# Reading a Charged, Strand-Rich Surface with an Antibody Fv

## What surface does the binder cover?

The target is a putative beta-lactamase-inhibitor-like, PepSY-like domain protein from Cytophagales. The binder, an antibody Fv, covers a face built mostly from strands and loops, with short helical stretches at its edge. Acidic and basic side chains crowd together there, with greasy patches between them. Every structure and every binding outcome described here is computed, not measured.

Target sequence: MKRNTASLTTLAIALSTVVFAQRLAADKVPAAIKQAFAKAYPTAKAVKWDKEGKDYEASFEQGEDELSVVFDEKGQVLETEKEIKFSELPAAVQQALKGKKVKEAAIIMKGGKTMYEAEVGGKDLMFDSEGKPIK

Starting heavy-chain and light-chain sequences: VH: EVQLQQSGPELVKPGASVKMSCKASGYTFTDYYMHWVKQKPGQGLEWIGYIDPSDGHTKYNEKFKGKATLTSDKSSSTAYMELSSLTSEDSAVYYCARFYGGAYWGQGTLVTVSA VL: DIVMTQSPATLSVTPGDRVSLSCRASQSILAYLHWYRQKSHESPRLLIKYAVTLESGIPSRFSGSGSGSDFTLSINSVEPEDVGVYYCQNIFSDFKTFGSGTKLEIK

Computed backbone of the complex, before any changes:
């Protein structure tokens, strides 16, 4: 398991618009958001917070997993991201990436949909489960 | 290819201890946690705990604290589990498994505790 | 700890039947759930990863659905080789707990 990756990305990857992330000290995060996070991820470690527009993102480790979660202002989960290995991508996504040097992969859950991310050449490529690119 | 090769079956007496092994190949041993799972005959899978081979830290299901001890040896890419103070309730197949980057299981080690 | 509850405990079917196996988590685990089949005297085999994604080499008659706390494994036309015990596994937390299993039998 990778422990030291800074590649849990801020959420800009899943958005159609560029959102500037601001690192937040934990005491700048609303109590309701921290309470929602602590309830969902009671064993989280190495927690970092970023603000993206009106939303709040936690990036953290939980056991062997590297995760991020985006909350709205009310503490509702908008999106989760979990780092995965290339071999865990759907076969169709692996085929779409054939011949490319994939640095990192992730599964993203947003709005009831599952998406997949691969970092290639410093860029994050997004796919649905059928290997179709998502803009 | 990822392979997890476990040590052979053990027939042991109540009150004794047993130490079993799980040798990993096909990947970098220290990059992944090793998990252990118990299955009594005809029963379900019960998670025991894990070890991180890179630094030796462990986490246990509370039910197995004091019963199971997990260790590893980086130089031989081998994880170990020791079961102490054996009773008939410890008779089971024990699996090692890797649950990150896929799901990979050893073939299991049968432990039979018999007076 | 997250408790995984499977039902039914045993399911007896005829080849060709469509079947559904249920798994319920004691709290939301989003879609962080795996499904396994274990045949007699074998190690478990991964079938479905992340609730819905078919593992490579697994027949397309297997599918998974659900998110949150309720999950279903479906087999759209059971074959005799599908006999075994099916387990769901929580992968949301660092404690990788399993459901109690559903035994699939052919009559």
């Amino acid at each position: 398991m990778k422990r030291n990756t800074a590649s849990l990305t801020t959420l800009a990857i899943a958005l159609s618009t560029v959102v500037f992330a601001q690192r937040l000290a934990a005491d700048k995060v609303p109590a309701a958001i921290k309470q929602a996070f602590a309830k969902a991820y009671p064993t989280a470690k190495a927690v970092k917070w970023d603000k993206e527009g009106k939303d709040y993102e936690a990036s953290f480790e939980q056991g062997e997993d590297e995760l991020s979660v985006v909350f709205d202002e009310k503490g509702q989960v908008l999106e989760t991201e979990k780092e995965i290995k290339f071999s865990e991508l759907p076969a169709a996504v692996q085929q779409a990436l054939k011949g490319k040097k994939v640095k990192e992969a992730a599964i993203i859950m947003k709005g009831g949909k599952t998406m997949y991310e691969a970092e290639v050449g410093g860029k994050d490529l997004m796919f649905d489960s059928e290997g179709k690119p998502i803009k | 290819e990822v392979q997890l090769q476990q040590s052979g079956p053990e027939l042991v007496k109540p009150g004794a201890s047993v130490k079993m092994s799980c040798k990993a190949s096909g990947y970098t041993f220290t990059d992944y946690y090793m998990h252990w799972v118990k299955q009594k005959p005809g029963q379900g899978l019960e998670w025991i705990g894990y070890i991180d081979p890179s630094d030796g830290h462990t986490k246990y299901n509370e039910k197995f604290k004091g019963k199971a001890t997990l260790t590893s040896d980086k130089s031989s890419s081998t994880a170990y589990m020791e079961l102490s103070s054996l009773t008939s309730e410890d008779s089971a197949v024990y699996y090692c498994a890797r649950f990150y980057g896929g799901a990979y299981w050893g073939q299991g080690t049968l432990v039979t505790v018999s007076a | 700890d997250i408790v995984m509850t499977q039902s039914p405990a045993t399911l007896s079917v005829t080849p060709g039947d469509r079947v559904s196996l249920s798994c319920r988590a004691s709290q939301s685990i989003l879609a962080y759930l795996h499904w396994y089949r274990q045949k007699s005297h074998e190690s478990p085999r991964l079938l479905i990863k992340y609730a819905v994604t078919l593992e490579s080499g697994i027949p397309s008659r297997f599918s998974g659905s659900g998110s949150g706390s309720d999950f279903t494994l479906s087999i759209n036309s059971v074959e005799p080789e599908d006999v075994g015990v099916y387990y769901c596994q929580n992968i949301f937390s660092d404690f990788k707990t399993f459901g109690s299993g559903t035994k699939l039998e052919i009559k």

Residues are numbered sequentially along each chain, not by an antibody scheme.

In the starting model, the heavy-chain sits over target G63, E64, K85 and E88. The light-chain covers target T80, K82, I107 and M109, and reaches Q62, D65 and P90. This design is the first baseline; each round mutates the current baseline.

## Light-chain T53S

What happens when T53, in CDR-L2, becomes a slightly smaller residue that keeps its hydroxyl?

Prediction: T53S ranks better and becomes the baseline. T53 rests against target P90 and hydrogen-bonds to target Y116; S53 only grazes both. Elsewhere, the light-chain I91 backbone gains a hydrogen bond to target K82, while Y32 and K49 lose some contacts. That balance does not clearly explain the gain.

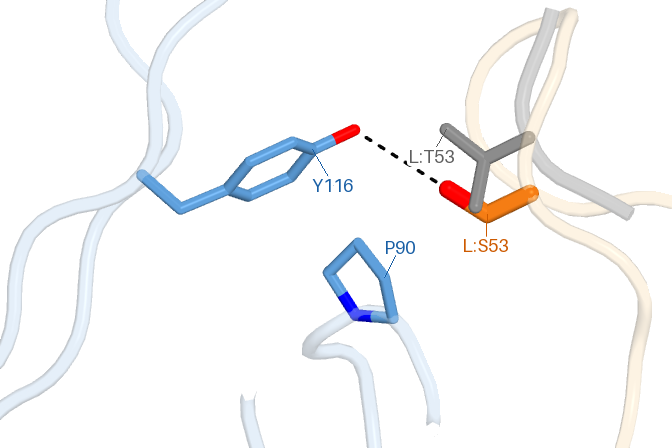
Light-chain T53S beside target P90 and Y116, with the old side chain gray, the new one orange and the target's residues blue. The close-ups each come from a single predicted structure, whose polar contacts are dashed; only those that persist from model to model count as bonds in the text.

## Heavy-chain Y100W

Can Y100, in CDR-H3, become a larger aromatic residue?

Prediction: Y100W ranks far worse, so the baseline stays. Y100 lies against target E64 and K85, and its side chain hydrogen-bonds to the backbone of target E83. With W100, the model finds no clear placement. Tryptophan is bulkier and lacks tyrosine's hydroxyl, which probably costs the design here.

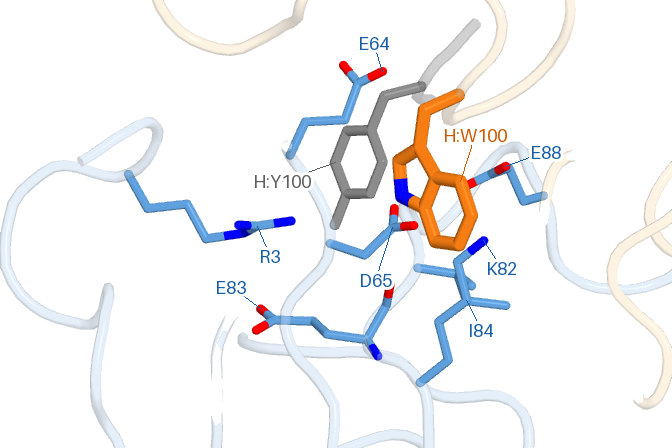
Heavy-chain Y100W laid onto the earlier pose, near target E64, K82, E83 and E88.

## Light-chain Y32D and K49G

What if Y32 in CDR-L1 becomes acidic while the framework residue K49 loses its side chain?

Prediction: the pair is predicted to bind far more weakly, and the baseline is kept. Y32 covers target K82. K49 packs against target E88 and its side chain hydrogen-bonds to the backbone of target S87. Neither replacement has a dependable modelled position. Removing an aromatic ring and a positive charge together plausibly hurts, but the round cannot divide the blame.

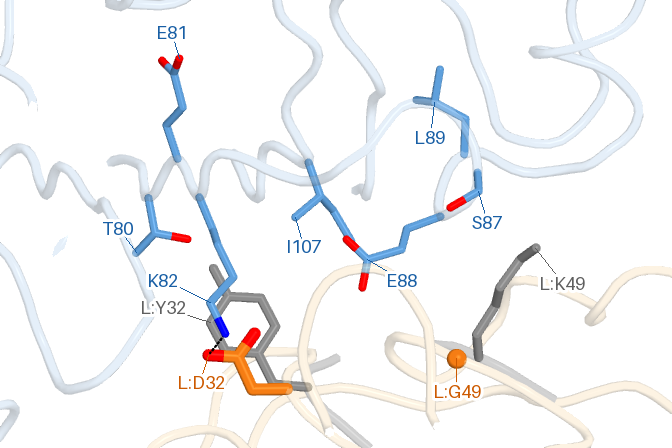
Light-chain Y32D and K49G near target K82, S87, E88 and I107.

## Heavy-chain Y32W and light-chain Y50T

How does the design respond to a larger ring at heavy-chain Y32, in CDR-H1, and a small polar residue at light-chain Y50, in CDR-L2?

Prediction: far worse in rank, leaving the baseline unchanged. Heavy-chain Y32 leans on target K85. Light-chain Y50 touches target K82, I84, E88 and I107, with a hydrogen bond to E88. The model places neither new residue confidently. Threonine is too small to replace tyrosine's broad contact, a likely contributor, though the effect of Y32W remains unseparated.

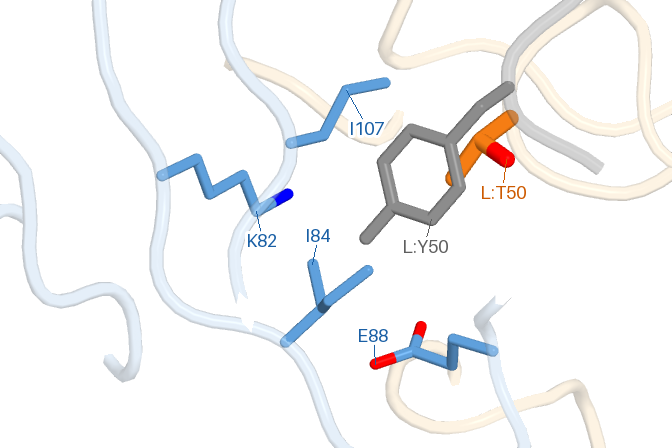
Light-chain Y50T laid onto the earlier pose, near target K82, I84, E88 and I107.

## Light-chain L30Y and Y50S

Could a ring at L30, in CDR-L1, accompany a serine at Y50?

Prediction: this double mutation ranks far worse and is not carried forward. L30 packs on target T80 and M109, while Y50 makes the broad contact just described. Both new side chains lack a trustworthy placement. Serine, like threonine, gives up most of tyrosine's size, which may matter; whether L30Y adds harm is unknown.

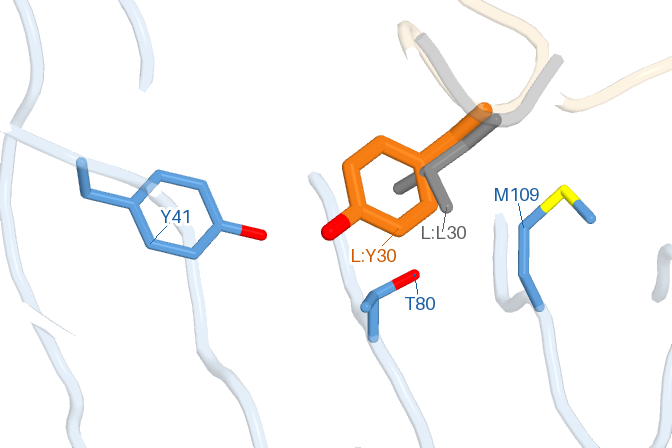
Light-chain L30Y laid onto the earlier pose, near target Y41, T80 and M109.

## Heavy-chain D31T and Y33L

What follows when D31 loses its charge and Y33 its ring, both in CDR-H1?

Prediction: binding is expected to be far weaker, so the baseline stands. D31 contacts target K2; Y33 packs on target G63 and E64, and its side chain hydrogen-bonds to the G63 backbone. In the new model the binder sits differently: T31 just brushes target L78 and G111, and L33 lies by G112 and K113, with a backbone-to-backbone hydrogen bond to G111. Losing D31's charge and Y33's aromatic, polar side chain may weaken the original placement, but the two effects are mixed.

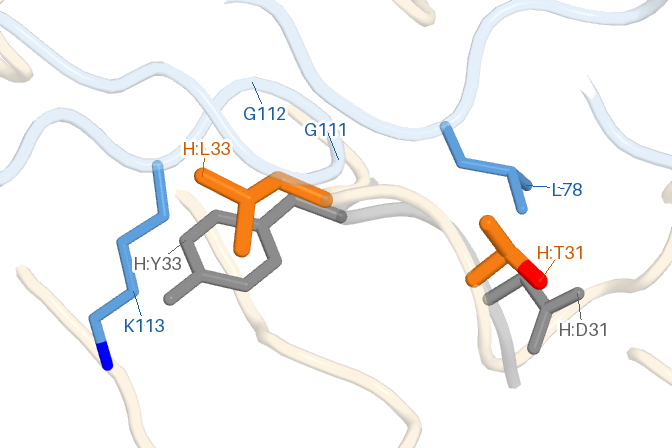
Heavy-chain Y33L and D31T in the new pose, with the old binder laid onto it, near target L78, G111, G112 and K113.

## Heavy-chain Y33L and light-chain S93A

Does Y33L fare differently when paired with S93A, in CDR-L3?

Prediction: the combination ranks far worse, and the baseline does not move. L33 still packs on target E64, and its backbone hydrogen-bonds there, but the contacts with target G63 are gone. S93 and A93 alike only skim target Q62. The visible loss is therefore at position 33, where leucine has neither ring nor hydroxyl, although the pairing prevents a firm assignment.

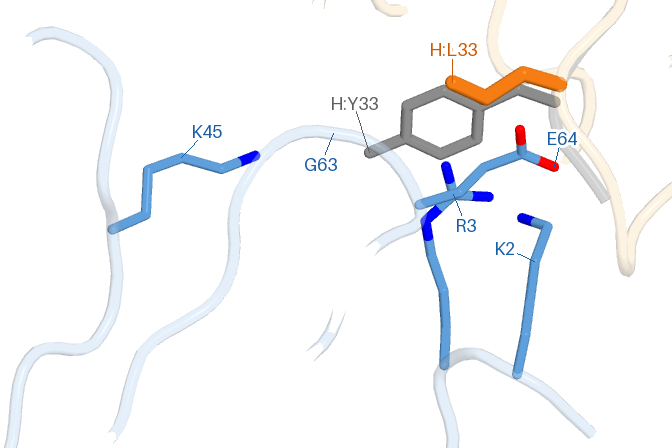
Heavy-chain Y33L near target K45, G63 and E64.

## Heavy-chain G102A and light-chain Y50T

What if Y50T is joined by a methyl group at G102, in CDR-H3?

Prediction: a far poorer rank, with no change to the baseline. G102 makes only marginal contact with target E88, whereas light-chain Y50 spans target K82, I84, E88 and I107. Neither replacement is placed reliably. The loss of tyrosine's size again offers a plausible reason, but G102A could also contribute.

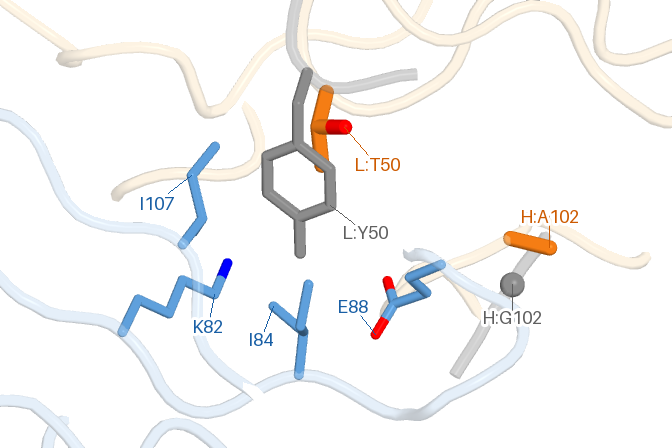
Light-chain Y50T and heavy-chain G102A laid onto the earlier pose, near target K82, I84, E88 and I107.

## Light-chain D94K

Can the acidic D94, in CDR-L3, be swapped for a basic residue?

Prediction: D94K alone is predicted to bind far more weakly; the baseline remains. D94 packs on target G63, and K94 has no convincing modelled position. The mutation reverses the charge and lengthens the side chain, so either change could be responsible.

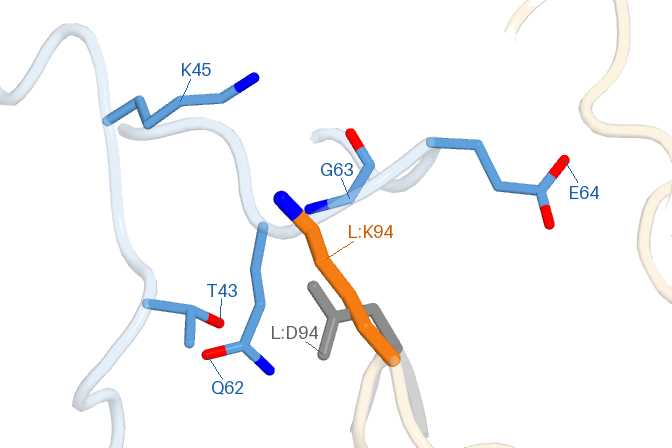
Light-chain D94K laid onto the earlier pose, near target T43, K45, Q62, G63 and E64.

## Heavy-chain Y33L

What does Y33L do with no companion mutation?

Prediction: it ranks far worse by itself, and the baseline is retained. Y33's packing on target G63 and E64, and its side-chain hydrogen bond to the G63 backbone, have no confident counterpart in L33. This isolates a cost for leucine in this baseline. Loss of the ring, the hydroxyl or both could explain it.

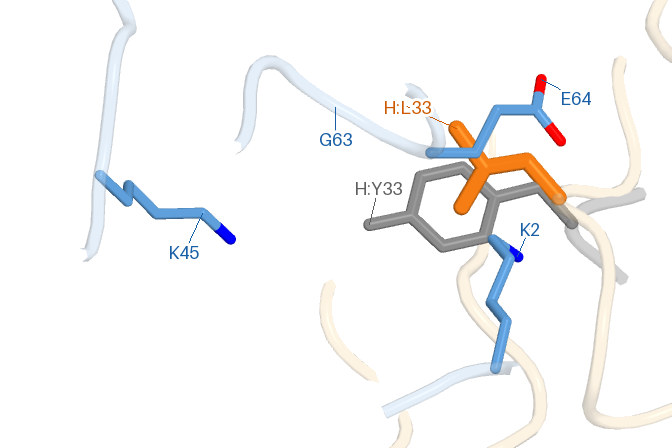
Heavy-chain Y33L laid onto the earlier pose, near target K2, K45, G63 and E64.

## Heavy-chain Y50D and Y100F

What if Y50, in CDR-H2, becomes acidic while Y100 loses only its hydroxyl?

Prediction: the pair falls far behind the baseline, which stays in place. Y50 has only light contact with target G63. Y100 packs on target E64 and K85 and hydrogen-bonds through its side chain to the E83 backbone. The new residues cannot be placed with confidence. Phenylalanine cannot make that side-chain hydrogen bond, a possible reason, but Y50D also introduces a charge.

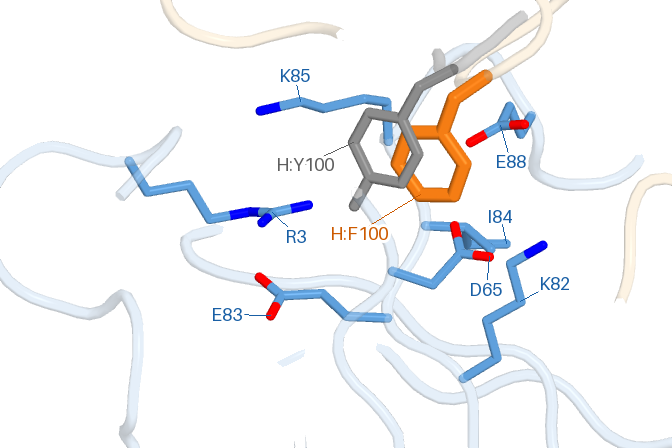
Heavy-chain Y100F laid onto the earlier pose, near target D65, E83, K85 and E88.

## Heavy-chain Y33F and light-chain Y32F

Can both tyrosines give up their hydroxyls while keeping their rings?

Prediction: yes, this pair ranks better and becomes the baseline. Heavy-chain F33 keeps the packing on target G63 and E64 but loses the hydrogen bond to G63. Light-chain F32 still covers target K82 and now also touches T80 and I107. Retaining the rings may suit these sites, though the gain cannot be credited to either mutation alone.

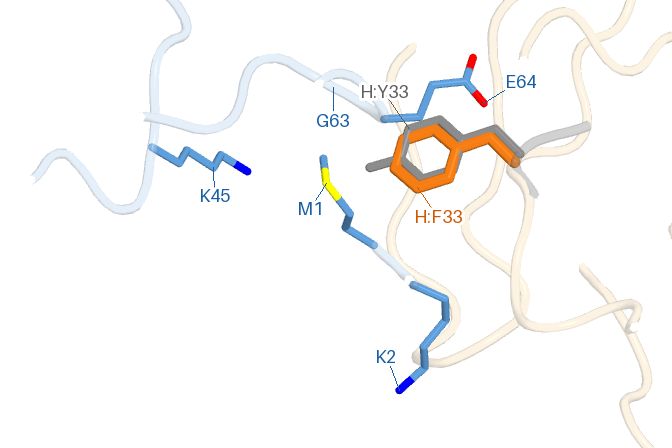
Heavy-chain Y33F near target K2, K45, G63 and E64.

## Heavy-chain F33L and F99R

Starting from F33, what happens if leucine arrives together with an arginine at F99, in CDR-H3?

Prediction: the design ranks about the same, so the baseline is not replaced. L33 keeps target E64 but loses G63. F99 hardly meets E64; R99 packs on E64, K85 and E88 and forms salt bridges with target D65 and E88, while lying close to the like-charged K82. Y100 also exchanges its E83 backbone hydrogen bond for bonds to D65 and K82. New charge pairing may offset lost contacts, but the two mutations are not separated.

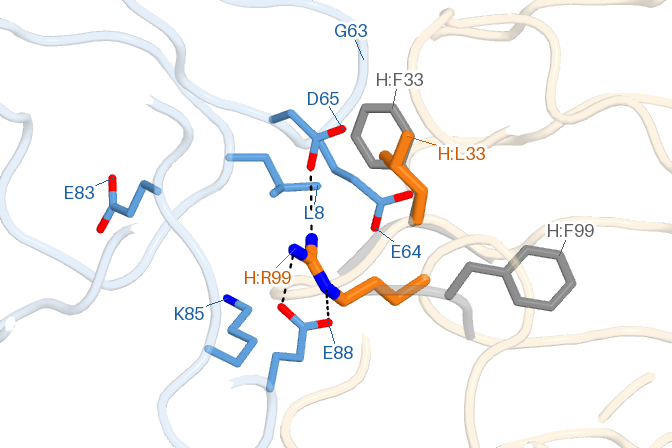
Heavy-chain F99R and F33L near target E64, D65, K85 and E88.

## Heavy-chain Y50R

Would a positive charge work at heavy-chain Y50?

Prediction: Y50R ranks far worse, and the baseline holds. Y50 barely reaches target G63, and R50 has no settled position in the model. Replacing an aromatic residue with a long, charged one may be disruptive, but the sparse contacts do not show how.

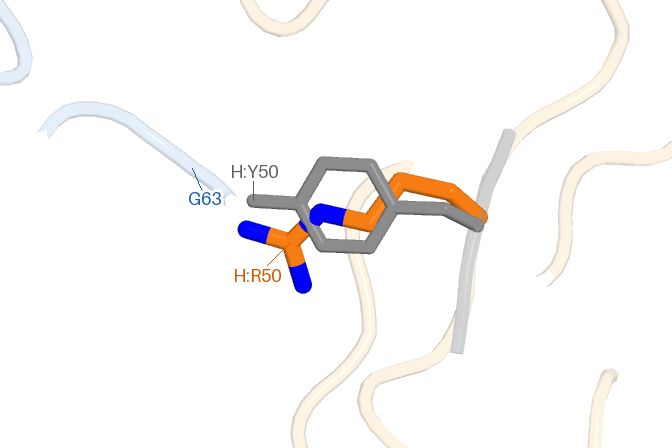
Heavy-chain Y50R laid onto the earlier pose, near target G63.

## Light-chain A31V and I91K

What if A31, in CDR-L1, gains bulk and I91, in CDR-L3, gains a positive charge?

Prediction: the pair is predicted to bind more tightly and becomes the baseline. V31 still packs on target M109, and the K91 backbone keeps its hydrogen bond to target K82. Light-chain Y50 loses a hydrogen bond to K82. Valine's extra nonpolar surface may suit M109, but the contacts leave the improvement largely unexplained and the two mutations share it.

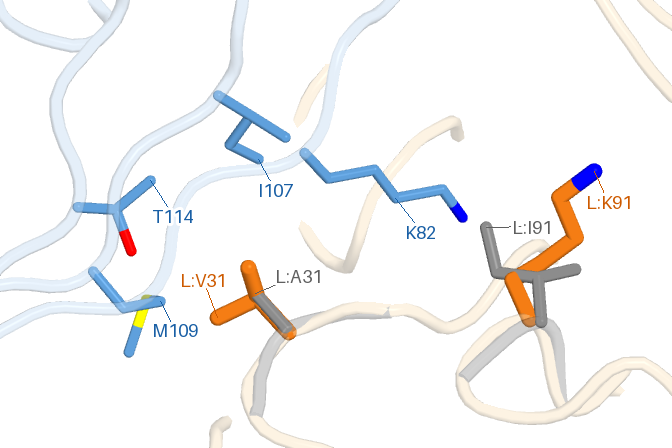
Light-chain A31V and I91K near target K82, I107, M109 and T114.

## Light-chain Y50K and K96Y

Can a lysine replace Y50 while K96, in CDR-L3, becomes a tyrosine?

Prediction: this exchange ranks far worse, leaving the baseline intact. K50 gains a salt bridge to target E88 and keeps I84 and I107, but loses its packing on K82. Y96 hydrogen-bonds through its side chain to the E64 backbone, while K96's salt bridge to D65 disappears. K91 gains a salt bridge to E64. Losing the ring at 50 and the charge at 96 may outweigh these gains, with their shares unresolved.

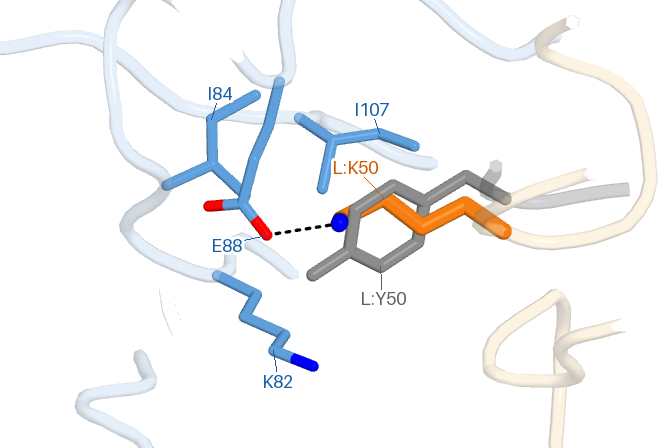
Light-chain Y50K near target K82, I84, E88 and I107.

## Which design ranks best overall?

The best-ranked design carries heavy-chain Y33F and light-chain A31V, Y32F, T53S and I91K. It ranks far better than the start, and its modelled interface is confident.

Final heavy-chain and light-chain sequences: VH: EVQLQQSGPELVKPGASVKMSCKASGYTFTDYFMHWVKQKPGQGLEWIGYIDPSDGHTKYNEKFKGKATLTSDKSSSTAYMELSSLTSEDSAVYYCARFYGGAYWGQGTLVTVSA VL: DIVMTQSPATLSVTPGDRVSLSCRASQSILVFLHWYRQKSHESPRLLIKYAVSLESGIPSRFSGSGSGSDFTLSINSVEPEDVGVYYCQNKFSDFKTFGSGTKLEIK

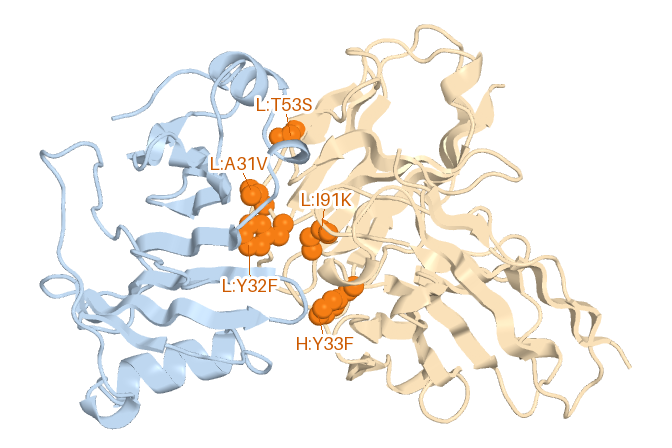
The whole final complex, with the target pale blue, the binder pale orange and the side chains that differ from the start as orange spheres.

## What does this target want from a binder?

The predictions favor keeping an aromatic residue at heavy-chain 33, over target G63 and E64. Phenylalanine is acceptable there; leucine fails alone, yet holds level beside F99R. At heavy-chain 100, they favor tyrosine over tryptophan, with a more tentative warning against phenylalanine. Heavy-chain Y50 is best left alone: arginine fails alone, and aspartate fails in a pair.

On the light-chain, a broad aromatic residue at 50 looks valuable across target K82, I84, E88 and I107. Threonine, serine and lysine all accompany poor results, but always with another mutation. Phenylalanine at 32 and valine at 31 suit the nonpolar parts of this face, again as members of pairs. Serine at 53 is favored on its own, while D94 should not become lysine.

Charge needs matching to its neighbors. Keeping K96 near target D65 and K49 near E88 is sensible, though neither is tested alone. Extra salt bridges do not guarantee a better rank: they should not come at the expense of the packing and hydrogen bonds already in place.